Client: What surface does this nanobody cover on its target, the toxin RelE from Clostridia?

The target: MRWTVKWFPEAVDNLENLDKSERKKVLKAALKLETDPLRYGKPLGEKLGLDLVGLRKINIQRYRLIYLPKEETVFVAVVAVGKREGLRVYKTAAKRIAEYRELTNNELKKLAGLLK

The starting binder: EVQLVESGGGLVQPGGSLRLSCAASLFTFLIFAMSWVRQAPGKGLEWVATISSRGGSTYYVDSVKGRFTISRDNAKKSLYLQMNSLRAEDTAVYYCARSIDYGPGSNPLEDIDHRGQGTLVTVSS

Predicted starting complex, target first:
Amino acid sequence: MRWTVKWFPEAVDNLENLDKSERKKVLKAALKLETDPLRYGKPLGEKLGLDLVGLRKINIQRYRLIYLPKEETVFVAVVAVGKREGLRVYKTAAKRIAEYRELTNNELKKLAGLLK
Amino acid sequence: EVQLVESGGGLVQPGGSLRLSCAASLFTFLIFAMSWVRQAPGKGLEWVATISSRGGSTYYVDSVKGRFTISRDNAKKSLYLQMNSLRAEDTAVYYCARSIDYGPGSNPLEDIDHRGQGTLVTVSS
Repeated sequence: MRWTVKWFPEAVDNLENLDKSERKKVLKAALKLETDPLRYGKPLGEKLGLDLVGLRKINIQRYRLIYLPKEETVFVAVVAVGKREGLRVYKTAAKRIAEYRELTNNELKKLAGLLK
Repeated sequence: EVQLVESGGGLVQPGGSLRLSCAASLFTFLIFAMSWVRQAPGKGLEWVATISSRGGSTYYVDSVKGRFTISRDNAKKSLYLQMNSLRAEDTAVYYCARSIDYGPGSNPLEDIDHRGQGTLVTVSS
């Protein structure tokens, strides 16, 4: 089964700030999310004590790719890419996912109105 | 699943022009470099051109430089190839391809992870 993978705008910015070789490695790892996002990577929620329930990570050398799989819609959101420096990337991901969930709801309401 | 749909192929005389289009869907188009590759009858796949994710850099195989122009429209999630001064050796099935690399230091064919079904370009009198 193929999953639809979309990147948060801020995650695109994270990717663009990497040098070419690191960007290639991160993007290559992210391609695995199109085929098996629940088998690759590791869950984050209960192990970190942050509000990261539902989020998962892939380790790419010194970097972490943080993503949210939605099994019911066969969808993956890439939330953040950052260096492994304590909890920094995980705190960033938690903030972005909260903001993303609010924007997604508003965007869906707007689209529903336009389709009438 | 990732979709790439090519169009714009056809029969054209030597010296003529064609513009190929590719519609992309079901992925974040703007983070990938995009390429055109082609396969002449009975031959292997040949890289033609690559454009960076933001469109700032373009790269071409020597045989098409000055004749072909790759471009993209990230808002429309579309990739284009303007082909001018066409020659018989340009006859091939042309494929729109998603690439994981941005530049000339890459192996263009090895960095392609997905391609469409192709569109046939025939250059003949």

Consultant: It covers a helical face from Val12 to Glu34, mixing leucines with charged residues, and the neighbouring strand from Thr4 to Trp7. Numbering runs sequentially along each chain, not by an antibody scheme. All structures and outcomes here are computed, not measured.

Client: The starting binder is the template until a variant outranks it. Its Ile31, in CDR1, rests against target Trp7, Val12, Leu15 and Leu27. Is predicted binding worse or better with I31V?

Consultant: Better in the prediction, so this becomes the template. Val31 keeps only the Trp7 contact, while the backbone of binder Pro104 gains a hydrogen bond to target Lys20. A smaller side chain may let the loops settle more comfortably.

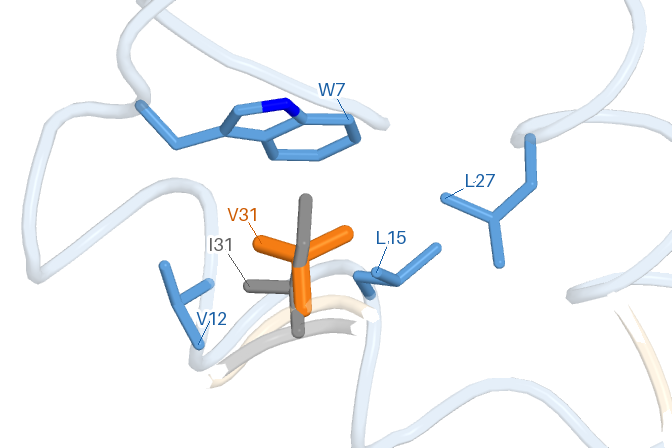
I31V, with the old side chain gray, the new one orange, and target Trp7, Val12, Leu15 and Leu27 blue. Here and below, any dashes link polar atoms that lie close in one sampled model; the text follows the consensus of the predictions, so the two can differ.

Client: Binder Arg98, in CDR3, forms a salt bridge with target Glu34. Might you tell me if R98N makes a weaker predicted binder?

Consultant: Yes, it is predicted to be far weaker, and the template stands. No reliable pose emerges. Asparagine, short and neutral, presumably cannot replace the bridge.

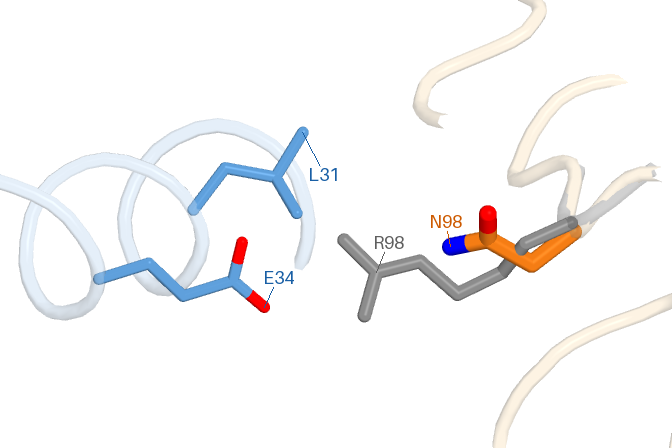
R98N laid onto the template's pose, beside target Leu31 and Glu34.

Client: Ile100 in CDR3 lies against target Lys24, Leu27 and Lys28. In what direction, if any, would I100Q move modelled binding?

Consultant: Steeply downward in the model, so Ile100 stays. The variant cannot be placed with confidence. A polar amide probably suits the leucine and the lysines' hydrocarbon stems poorly.

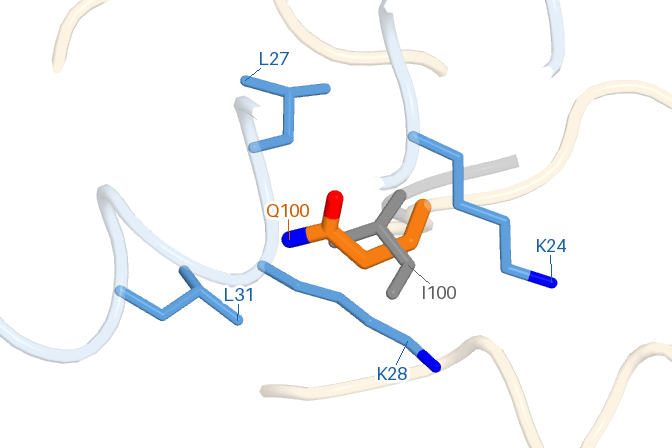
I100Q laid onto the template's pose, among target Lys24, Leu27, Lys28 and Leu31.

Client: This trial pairs I100R, at that same patch, with Y102I. Binder Tyr102 hydrogen-bonds to target Arg23 and, through its backbone, to Lys20. Is complex formation favoured or disfavoured?

Consultant: Strongly disfavoured, by prediction, and neither change is kept. There is no trustworthy pose. Arginine may be repelled by the target's lysines, but the two effects cannot be separated.

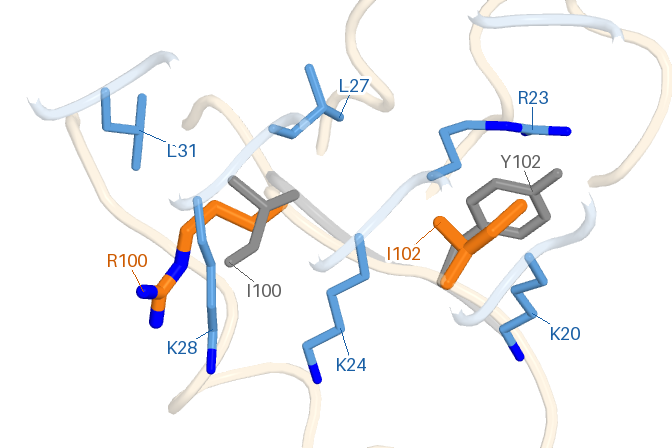
I100R and Y102I laid onto the template's pose, near target Lys20, Arg23, Lys24 and Lys28.

Client: Phe27 in CDR1 grazes target Val5 and Lys6, while binder Arg98 pairs with Glu34. Is predicted binding worse or better with F27Y and R98K together?

Consultant: Predicted to be far worse, with no dependable pose, so the template holds. Lysine keeps the charge but may lack arginine's reach and geometry, though the tyrosine could also be responsible.

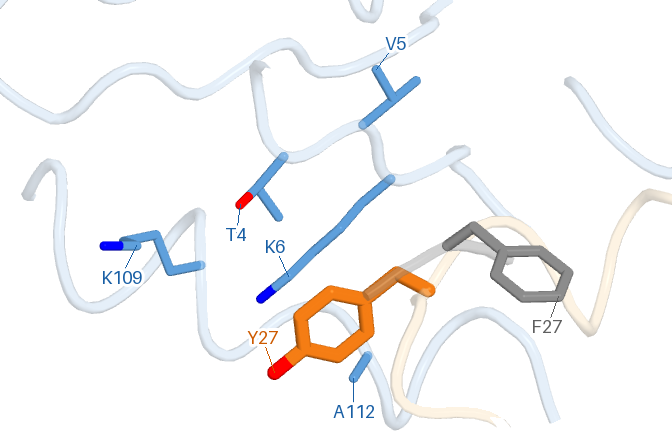
F27Y near target Thr4, Val5 and Lys6.

Client: Binder Val31 touches target Trp7. I wonder whether V31Y weakens predicted binding.

Consultant: Yes, the predicted loss is large, and Val31 stays. The binder's placement becomes uncertain. With valine also outranking isoleucine, this position seems to have little room for bulk.

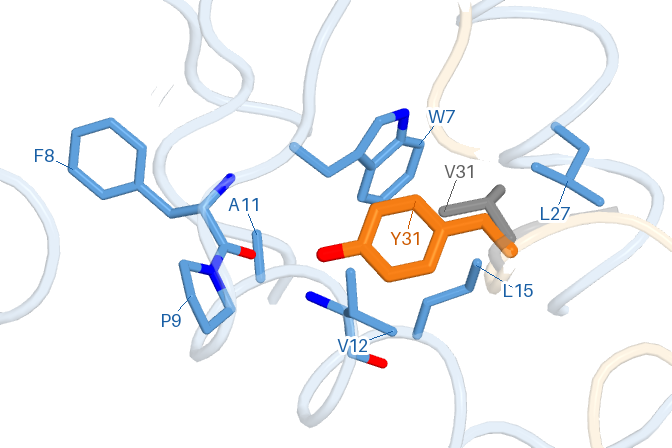
V31Y laid onto the template's pose, near target Trp7, Val12, Leu15 and Leu27.

Client: Ser53 in CDR2 has no consistent target contact, while Asp101 in CDR3 lies against target Lys24 in a salt bridge. Which way, if any, would S53N with D101G move modelled binding?

Consultant: Upward in the model, and both enter the template. Asn53 hydrogen-bonds to target Glu16 and Arg23, while Gly101 makes no lasting contact. The longer amide may supply useful bonds, or glycine may relax the loop; neither change is tested alone.

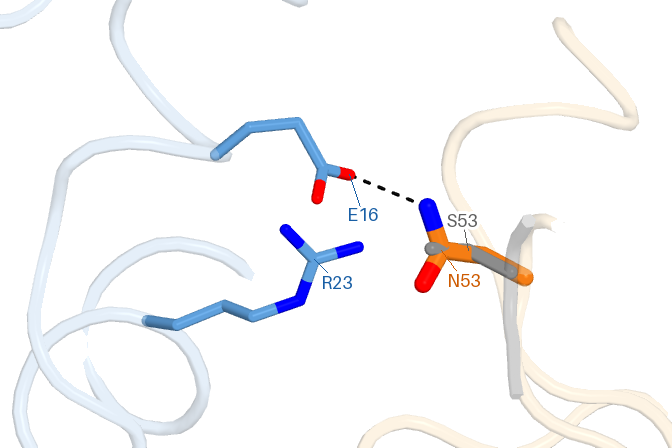
S53N with target Glu16 and Arg23.

Client: Binder Arg98 still bridges to target Glu34. Is complex formation favoured or disfavoured by R98M?

Consultant: Heavily disfavoured in the prediction, so arginine remains. Met98 leans on target Leu31, without the bridge. Binder Ile100 loses target Leu27 and Leu31, and binder Thr28 shifts its hydrogen bond from the backbone of Trp7 to that of Val5. Binder Val31 and Arg54 gain contacts with Leu15 and Val12 respectively, but packing apparently cannot replace the charge pair.

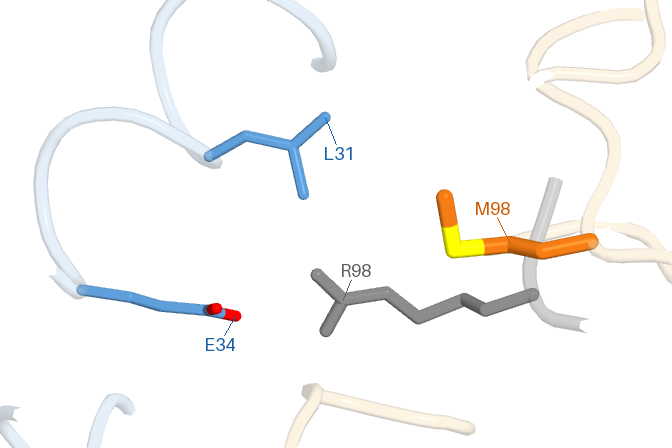
R98M with target Leu31 and Glu34.

Client: In this template, binder Tyr102 only brushes target Lys20. Is predicted binding worse or better with Y102D?

Consultant: Better, as computed, and it joins the template. Asp102 settles against Lys20, although binder Val31 loses a contact with target Leu27. An acid seems suited to this basic patch, but no salt bridge appears, so being small and polar may be what helps.

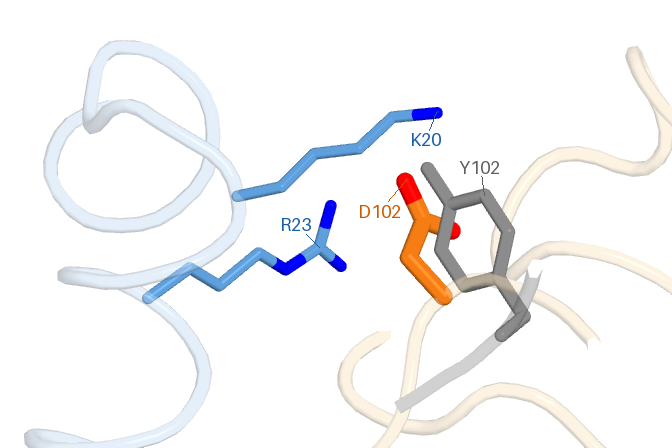
Y102D with target Lys20 and Arg23.

Client: With binder Asp102 against target Lys20, could you tell me if D102S makes a weaker predicted binder?

Consultant: Not weaker, just about equivalent in the prediction, so the template keeps Asp102. Serine also rests on Lys20, suggesting that the negative charge is dispensable.

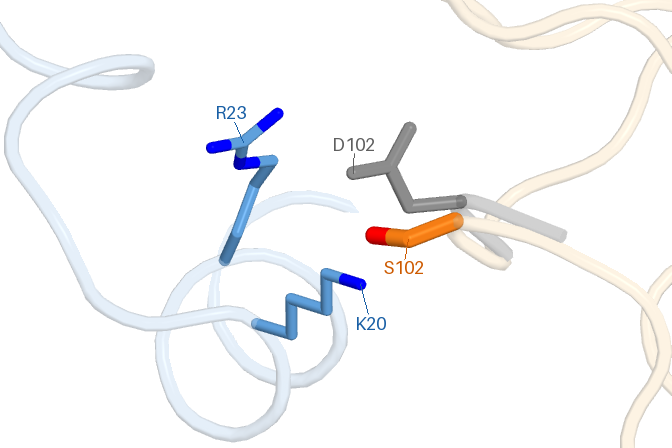
D102S with target Lys20 and Arg23.

Client: Leu26 in CDR1 skims target Thr4 and Val5. In what direction, if any, would L26N move modelled binding?

Consultant: Modelled binding stays roughly put, and the template is unchanged. Asparagine skims the same residues, so this position probably contributes little.

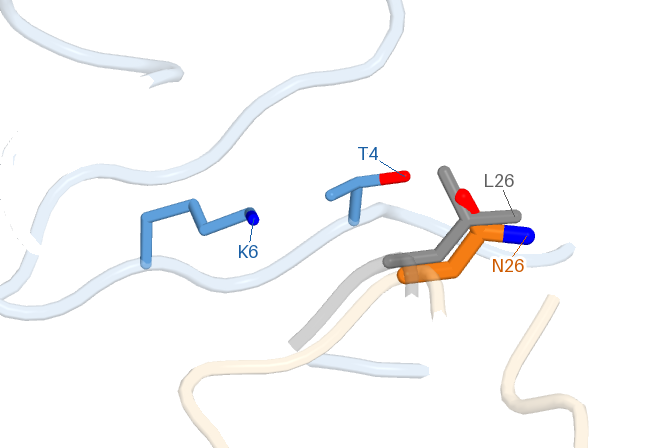
L26N near target Thr4 and Lys6.

Client: Leu30 in CDR1 sits against target Val12. Is complex formation favoured or disfavoured by L30I?

Consultant: Neither; predicted formation is essentially unaffected, and Leu30 stays. Isoleucine only just reaches Val12, so close packing here appears optional.

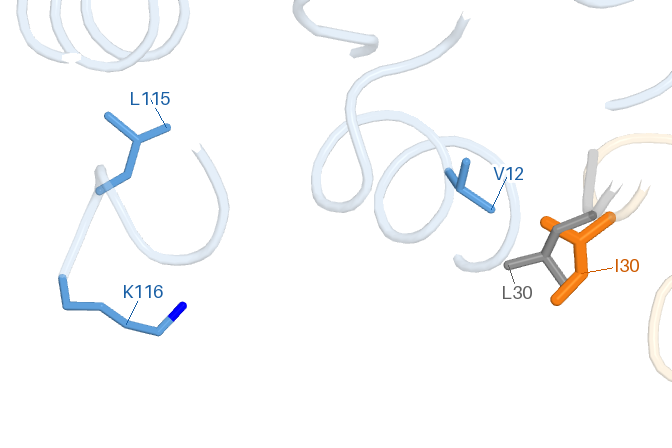
L30I near target Val12, Leu115 and Lys116.

Client: At that same Val12 contact, is predicted binding worse or better with L30Y?

Consultant: Neither; it is computed to be about the same, and leucine again stays. Tyr30 lies against Val12, which binder Val31 now touches too. The position seems open enough for varied hydrophobic shapes.

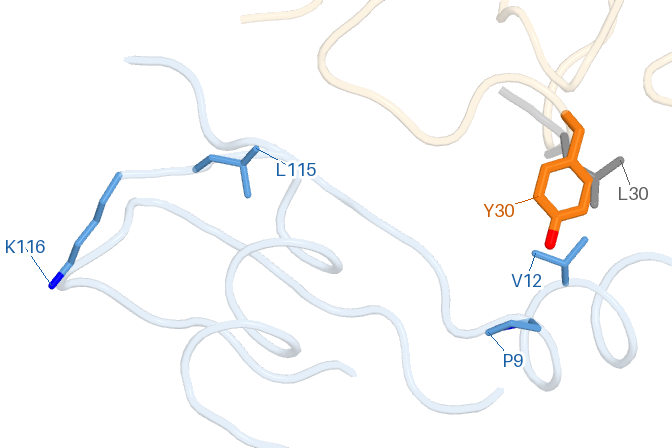
L30Y near target Pro9, Val12, Leu115 and Lys116.

Client: Asp111 in CDR3 makes a salt bridge with target Lys24. I wonder if D111S makes this a weaker predicted binder.

Consultant: Yes, much weaker by prediction, so Asp111 is retained. Serine finds no stable partner, and binder Ile100 loses target Lys24, Leu27 and Lys28, although binder Val31 picks up Leu27. The bridge probably holds CDR3 against the helix.

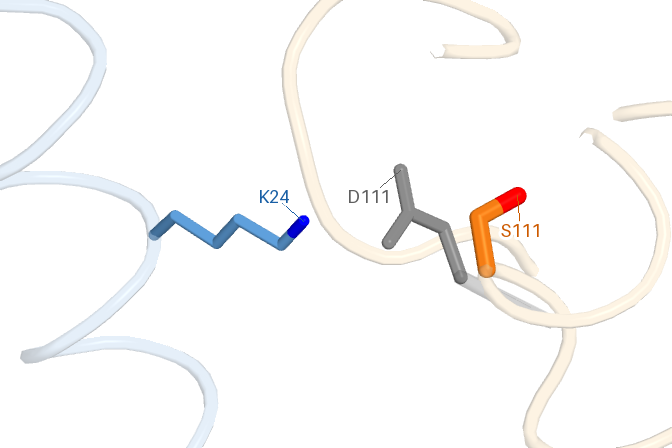
D111S with target Lys24.

Client: Thr28 in CDR1 touches target Trp7 and hydrogen-bonds to its backbone. Which way, if any, would T28W move modelled binding?

Consultant: Downward in the model, so Thr28 stays. Trp28 lies against target Lys6 and Trp7 without that hydrogen bond. Binder Val31 gains target Val12, Leu15 and Leu27, and framework Lys77 is no longer near the like charge of target Lys6. The lost bond plausibly outweighs those gains.

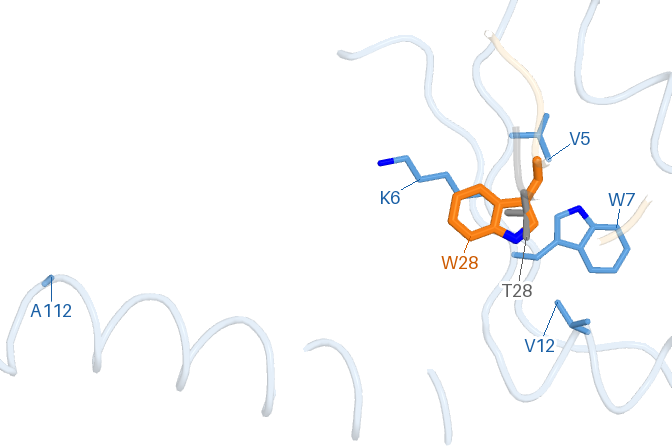
T28W near target Val5, Lys6, Trp7 and Val12.

Client: Which design ranks highest overall?

Consultant: The one carrying I31V, S53N, D101G and Y102D. It ranks far above the start, with a confidently predicted interface.

Its sequence: EVQLVESGGGLVQPGGSLRLSCAASLFTFLVFAMSWVRQAPGKGLEWVATISNRGGSTYYVDSVKGRFTISRDNAKKSLYLQMNSLRAEDTAVYYCARSIGDGPGSNPLEDIDHRGQGTLVTVSS

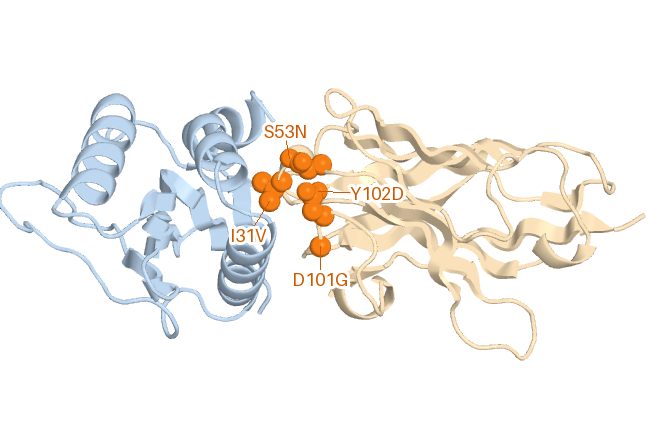
The final complex, with the target pale blue, the binder pale orange, and side chains that differ from the start as orange spheres.

Client: What does this target want from a binder?

Consultant: The predictions favour hydrophobic packing flanked by salt bridges. Binder Ile100 and Phe32 cover target Leu27 and Leu31, while binder Arg98 pairs with Glu34 and binder Asp111 with Lys24. Binder Arg54 also bridges to target Asp13 and Glu16, though neither it nor Phe32 is varied.

Near target Trp7, they favour compact residues: a hydrogen-bonding threonine at binder position 28 and valine at 31. They also prefer a small polar residue at 102, facing target Lys20, and binder Asn53, bonded to Glu16, in combination with Gly101. Binder positions 26 and 30 tolerate the changes tried.

They argue against bulk at 28 or 31, a polar residue at 100, and losing the bridge at 98 or 111. Extra contacts alone do not promise better predicted binding.